# Changing an antibody against 6-pyruvoyl tetrahydrobiopterin synthase

Target, 6-pyruvoyl tetrahydrobiopterin synthase: MSRTVILTRREVFSSSHRLYSDKLSLEENKKIYGKCINSHGHNYVLEVSIKGAVKEDIGMFMNITELKEILKEKVMDKLDHKNLENDVPELKGIVTTTENLSIFIWDQLFPSLKDFLYEVKILETENNFVVYRGE

Starting antibody Fv, numbered sequentially along each chain: VH: QVQLVQSGAEVKKPGASVKVSCKGSGYTFANYTVHWVRQAPGQRLEWIGEIYPKTDEKKYNQKFKGRVTLTVDISASTAYMELSSLRSEDTAVYYCARIPYIKPNNIWGQGTLVTVSS VL: DVVMTQSPLSLPVTPGEPASISCRSSQSLAELSPVSSLNWYLQKPGQSPQLLIYGISNRASGVPDRFSGSGSGTDFTLKISRVEAEDVGVYYCMQPGENSYTFGQGTKVEIK

The predicted pose of the binder on its target:
Amino acid sequence: MSRTVILTRREVFSSSHRLYSDKLSLEENKKIYGKCINSHGHNYVLEVSIKGAVKEDIGMFMNITELKEILKEKVMDKLDHKNLENDVPELKGIVTTTENLSIFIWDQLFPSLKDFLYEVKILETENNFVVYRGE
Amino acid sequence: QVQLVQSGAEVKKPGASVKVSCKGSGYTFANYTVHWVRQAPGQRLEWIGEIYPKTDEKKYNQKFKGRVTLTVDISASTAYMELSSLRSEDTAVYYCARIPYIKPNNIWGQGTLVTVSS
Amino acid sequence: DVVMTQSPLSLPVTPGEPASISCRSSQSLAELSPVSSLNWYLQKPGQSPQLLIYGISNRASGVPDRFSGSGSGTDFTLKISRVEAEDVGVYYCMQPGENSYTFGQGTKVEIK
């Protein structure tokens, strides 16, 4: 009987952005987002968790190097050192809140990780983070 | 109840194209990869490819790359498989499916017979 | 590409007797990808494939406990402890992978 574990890979990426909705007036944007309507940046901490059974014959659930490569291709290469509005076409029309980034990252990873994908966690600052589990 | 319901049987001549539809219901269509699989008479099941609706990411069996196009219409909860330059060897039942890696949520459409004959 | 080979290809059975179907992969599933698994399907005459076993040994919902899966490395087995008339059809193993999903040839189980 195999045991189930959650394996987490942590990465850091740096992006600039602003919070602005094309569906709202400038006055509404200023009221809702305050100073975040101006360009600013974060060093985001990303934690991606996968869940699965340990394979008894090799003593591991997944090759961590392959998880690292998936994260690089699907997330890091697209977001790191980028402006989220100008440099990331897949985010066009999306207000780049931490919530929406977590959903975006989930969607980028799902084709490769499928039902192994358990959780995406993003720390925007030391004190503020979002967790998304695909619901 | 999760269901995949496919379009009806097709008869085509060699050189034509066919487009098979697959409508999902009972789940959030955009959240899951849709697979396409075929079965020629008396032959094994053969994977054609997959599409993830949210990102439009596609993967194809190399055997079919260049002749098959997978698309989705999220607002209609429908996936499509188009196969071009049809040959008699393409006569088969075509299925859409959800095929997870480690979960029991494995759902198949009813199949669509495509017959290619002169 | 992975090749999945089933044995036997034809399996005539008497109701009430056990049955066993072998599936061998050309490469160890532990080496094929981080998400490799092995599924078993039953395709009854005129029907779509139905999932019996996922993840090598887990019965799908509603599948009777007379069905069991086992195996590791390159060698996998589906067992039916007591065959019933409703179990006739073609059984397939399938290896889901990152860029390719590969089915065995099928094993036709029929009443003798």

All structures and binding effects here are computed predictions, not measurements.

## Design 1

Q: Heavy-chain T33 rests against target K114. Could T33->Q cost the binder some of its grip?

A: No, the predicted grip stays about as before, and the parent sequence is kept. Glutamine hydrogen-bonds to target K114, but heavy-chain K59 loses its bond to the target P111 backbone, perhaps cancelling the gain.

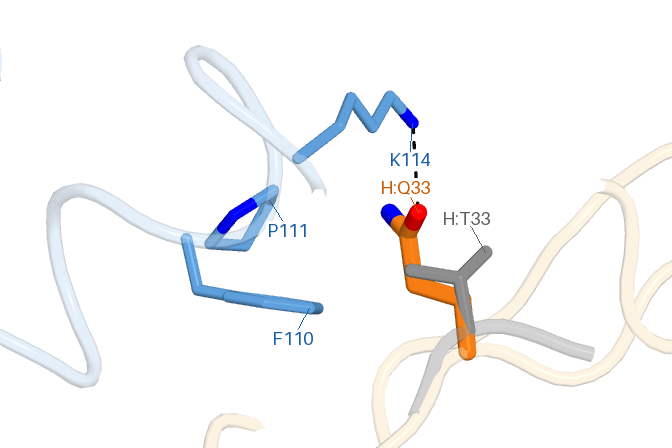
Heavy-chain T33->Q, with the old side chain gray, the new one orange, and target F110, P111 and K114 blue. Only one of the repeated predictions is pictured each time, with dashes for its possible hydrogen bonds; the text counts only contacts that most of the models share.

## Design 2

Q: Heavy-chain N31 grazes target F110 and G134, heavy-chain Y101 contacts target K114, D115 and F116, and heavy-chain K103 meets target D115. Should I expect N31->V, Y101->I and K103->Y to boost binding?

A: No, expect little change, so the parent sequence stays. Isoleucine loses the hydrogen bond to target K114, but both backbone bonds to target D115 survive, which may explain the tolerance.

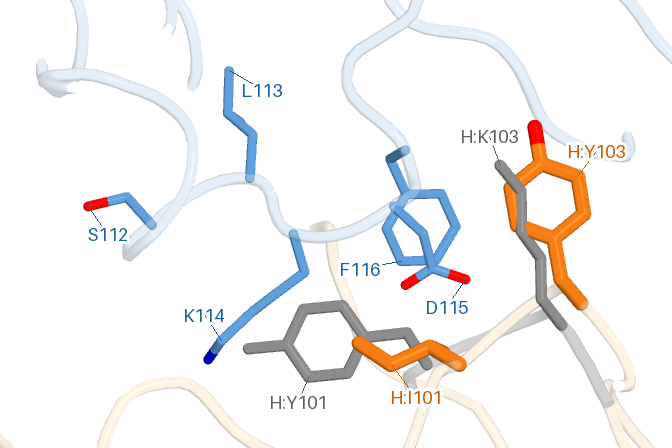
Heavy-chain Y101->I and K103->Y beside target K114, D115 and F116.

## Design 3

Q: Heavy-chain Y52 lies against target D107, F110 and P111, heavy-chain K103 against target D115, and light-chain P34 against target M62. Do Y52->N, K103->E and P34->V weaken or strengthen binding?

A: They greatly weaken predicted binding and are dropped. No reliable binding arrangement emerges. Losing the aromatic ring or putting an acid near target D115 could be responsible.

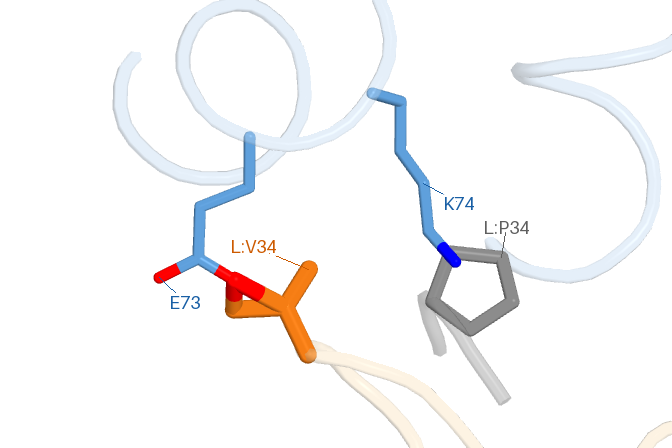
Light-chain P34->V near target E73 and K74, with the old binder overlaid on the new pose.

## Design 4

Q: Heavy-chain K54 forms a salt bridge with target D107. Could K54->Y cost the binder some grip?

A: Yes, the modelled grip loosens sharply, and lysine stays. The antibody can no longer be placed with confidence. Tyrosine has no positive charge, so the salt bridge is probably an anchor.

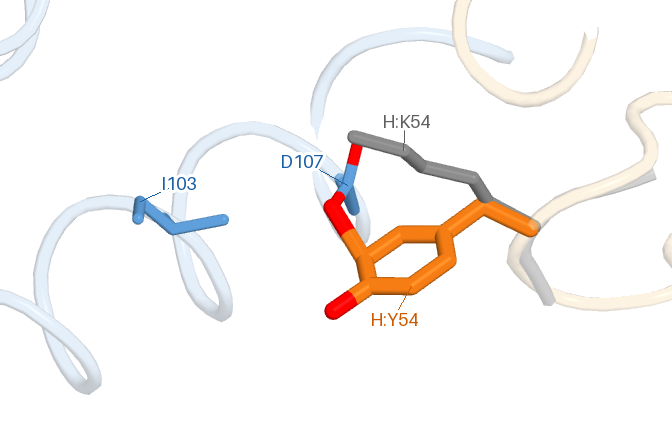
Heavy-chain K54->Y with target I103 and D107.

## Design 5

Q: Heavy-chain Y101 and K103 hold target D115 through their backbones, and light-chain V35 touches target F116. Should I expect Y101->S, K103->E and V35->P to boost binding?

A: No, expect a steep decline, so none is kept. Serine still bonds to target D115, but glutamate makes no lasting contact. Repulsion from that aspartate would also fit Design 3, though K103->E is never tested alone.

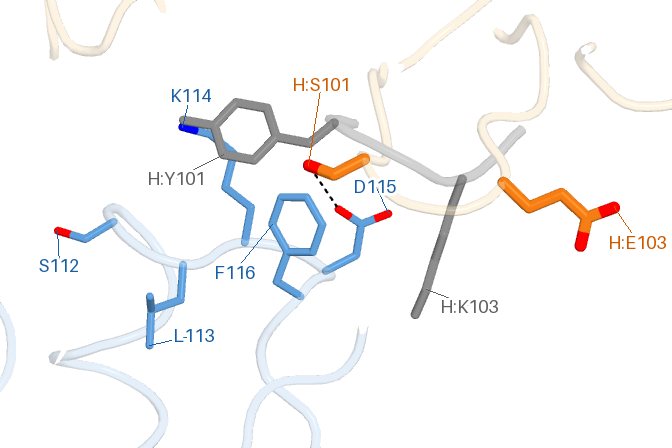
Heavy-chain Y101->S and K103->E beside target K114, D115 and F116.

## Design 6

Q: Light-chain V35 leans on target F116. Does V35->M weaken or strengthen binding?

A: Neither; predicted binding is steady, and valine stays. Methionine also reaches target M62 and L113, but these extra nonpolar contacts bring no evident benefit.

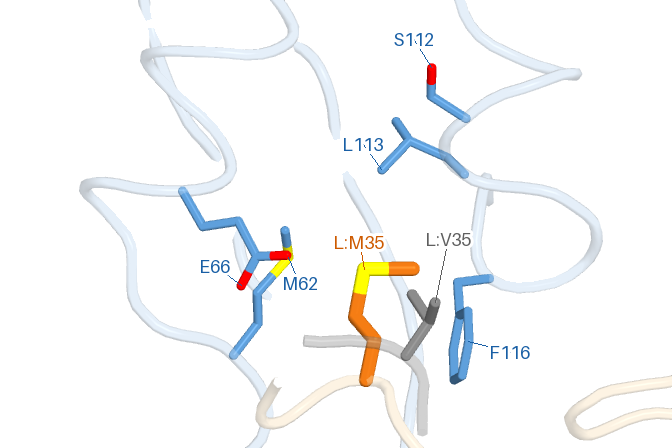
Light-chain V35->M among target M62, L113 and F116.

## Design 7

Q: Heavy-chain E57 forms a salt bridge with target K74, heavy-chain I102 contacts target D115 and F116, and light-chain P34 touches target M62. Could E57->L, I102->Y and P34->Y cost some grip?

A: Yes, the predicted grip loosens, and the parent sequence stands. Light-chain Y34 adds contact with target I70 and a hydrogen bond to the target S112 backbone. Leucine, however, gives up the salt bridge, which may outweigh those gains.

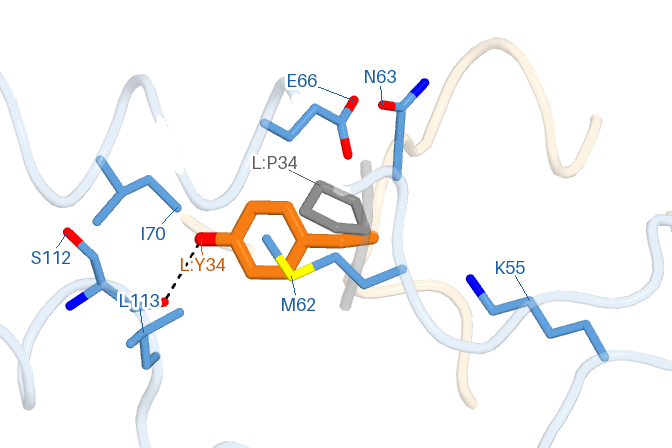
Light-chain P34->Y near target M62, I70 and S112.

## Design 8

Q: Heavy-chain Y101 hydrogen-bonds to target K114 and D115 and touches target F116. Should I expect Y101->D to boost binding?

A: No, expect no real change; tyrosine remains. Aspartate puts a like charge near target D115 but keeps the backbone bond to it, suggesting that the backbone matters more here than the side chain.

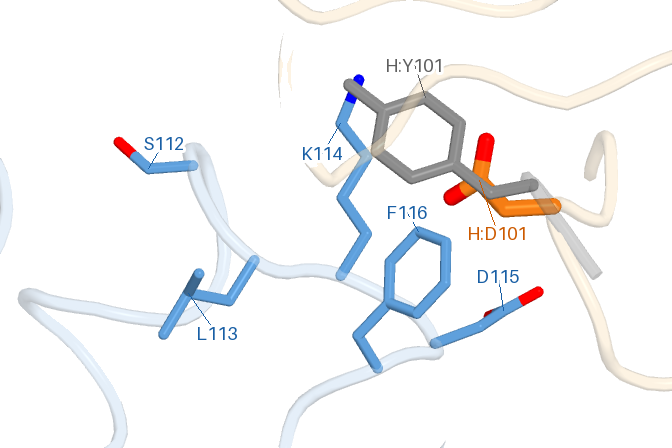
Heavy-chain Y101->D beside target K114, D115 and F116.

## Design 9

Q: Heavy-chain P100 skims target D115, while light-chain P34 and V35 touch target M62 and F116, respectively. Do P100->K, P34->Y and V35->P weaken or strengthen binding?

A: They weaken computed binding and are discarded. Lysine meets target D115 and the new proline contacts target F61, M62 and F116, but tyrosine only brushes the surface. Moving the proline may reshape the loop unfavorably, though no single change can be blamed.

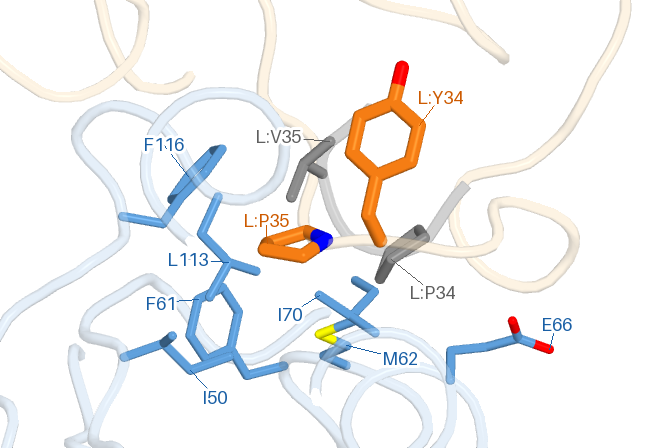
Light-chain P34->Y and V35->P near target F61, M62 and F116.

## Design 10

Q: Heavy-chain E57 pairs with target K74, heavy-chain K103 holds target D115, and light-chain P34 touches target M62. Could E57->F, K103->R and P34->Y cost some grip?

A: Yes, the predicted grip probably loosens, so the parent sequence stays. Arginine bonds to the backbone of target D115 and L117, and tyrosine reaches target I70 and L113. As in Design 7, losing the salt bridge to target K74 may count for more.

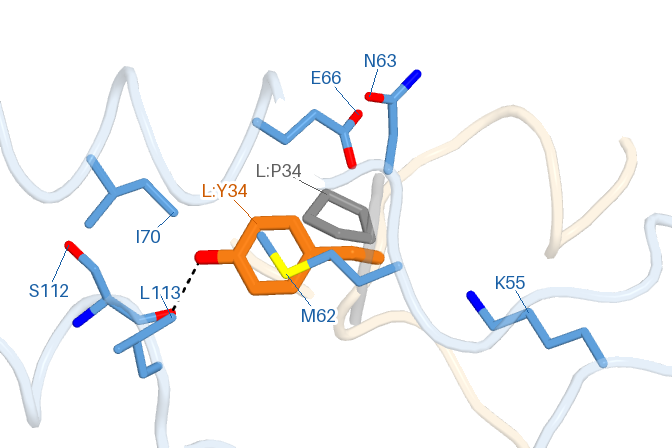
Light-chain P34->Y among target M62, I70, S112 and L113.

## Design 11

Q: Heavy-chain P100 hardly reaches target D115. Should I expect P100->T to boost binding?

A: Yes, a slight boost is predicted, and this becomes the parent sequence. Threonine makes just as little contact, but heavy-chain Y101 now presses on target D115 and light-chain V35 on target L113. Replacing the rigid proline may let the loop settle.

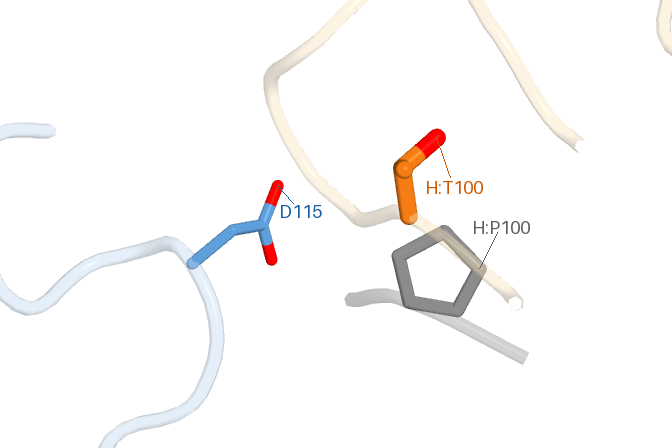
Heavy-chain P100->T beside target D115.

## Design 12

Q: Heavy-chain T33 sits against target K114. Does T33->L weaken or strengthen binding?

A: Neither; modelled binding is steady, and the parent sequence is unchanged. Leucine adds contact with target F110, possibly offset by the loss of heavy-chain K59's bond to the target P111 backbone.

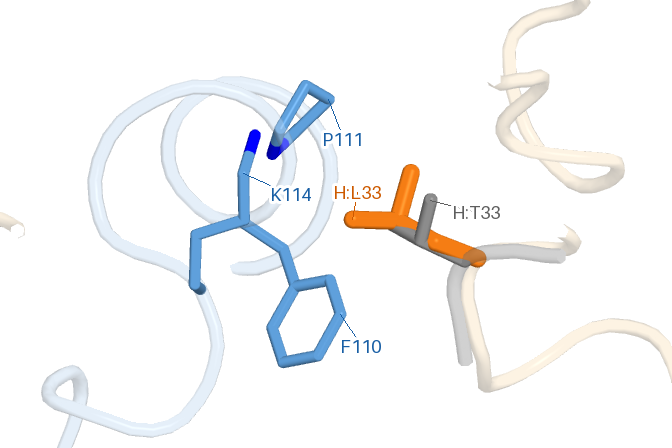
Heavy-chain T33->L with target F110, P111 and K114.

## Design 13

Q: Heavy-chain Y101 lies along target K114, D115 and F116, light-chain P34 touches target M62 and E66, and light-chain E98 has no stable contact. Could Y101->Q, P34->F and E98->L cost some grip?

A: No, the predicted grip tightens, and all three enter the parent sequence. Glutamine keeps tyrosine's contacts, while phenylalanine nestles among target I50, M62, E66 and L113. Leucine touches target S112 and makes a backbone hydrogen bond to target K114. Filling a largely nonpolar patch and removing an acid near target E66 may both help, but their effects cannot be separated.

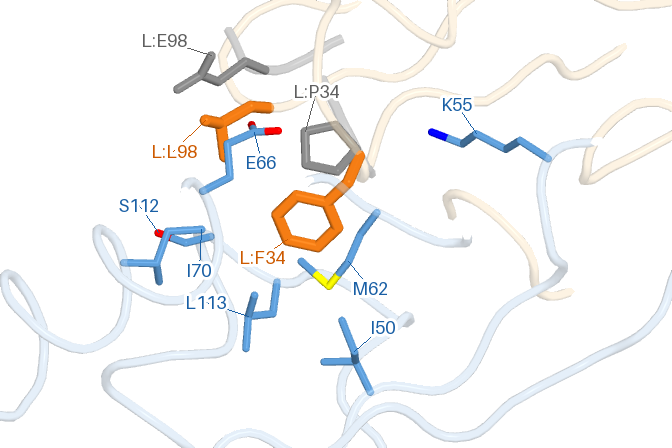
Light-chain P34->F and E98->L among target I50, M62, E66, S112 and L113.

## Design 14

Q: Heavy-chain T33 now only grazes target F110. Should I expect T33->L to boost binding?

A: Yes, a slight boost is predicted, and the change is kept. Leucine spans target F110 and K114, restoring the K114 contact lost in Design 13. Heavy-chain K59 also keeps its hydrogen bond, which may explain the difference from Design 12.

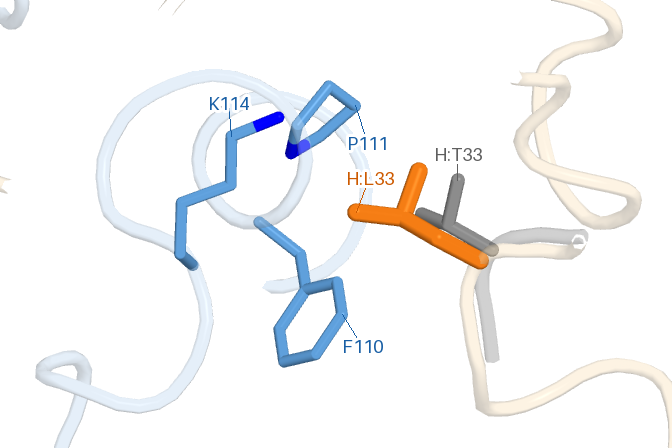
Heavy-chain T33->L beside target F110, P111 and K114.

## What this target wants

Design 14 is the best overall, with far better predicted binding than the start. It carries heavy-chain T33->L, P100->T and Y101->Q, plus light-chain P34->F and E98->L.

Final sequence: VH: QVQLVQSGAEVKKPGASVKVSCKGSGYTFANYLVHWVRQAPGQRLEWIGEIYPKTDEKKYNQKFKGRVTLTVDISASTAYMELSSLRSEDTAVYYCARITQIKPNNIWGQGTLVTVSS VL: DVVMTQSPLSLPVTPGEPASISCRSSQSLAELSFVSSLNWYLQKPGQSPQLLIYGISNRASGVPDRFSGSGSGTDFTLKISRVEAEDVGVYYCMQPGLNSYTFGQGTKVEIK

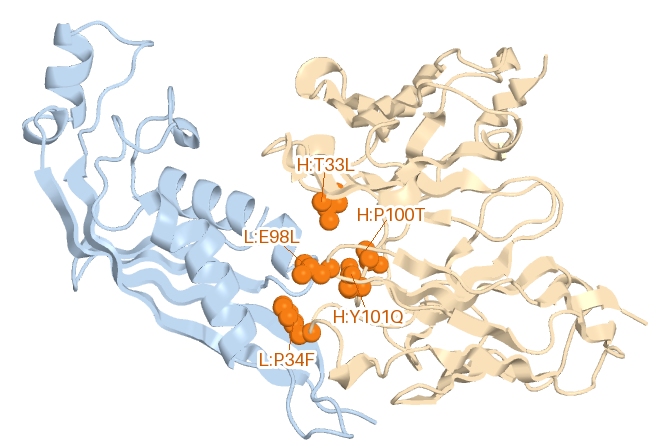
The final complex, with the target pale blue, the binder pale orange and the changed side chains as orange spheres.

The predictions favor keeping the salt bridges from heavy-chain K54, E57 and E50 to target D107, K74 and K114, respectively, although E50 is never varied. They also favor retaining the ring of heavy-chain Y52 against target F110 and P111. Heavy-chain positions 101 to 103 hold target D115 through their backbones, and position 101 accepts varied side chains.

Around that core, they favor nonpolar packing: light-chain F34 near target M62 and L113, together with light-chain L98 near target S112. Leucine at heavy-chain 33 adds a little in that setting, and threonine at heavy-chain 100 offers a small gain of its own.

They argue against losing the positive charge at heavy-chain 54. Less certainly, since the evidence comes from combined changes, they disfavor nonpolar residues at heavy-chain 57, glutamate at heavy-chain 103, tyrosine at light-chain 34 and proline at light-chain 35.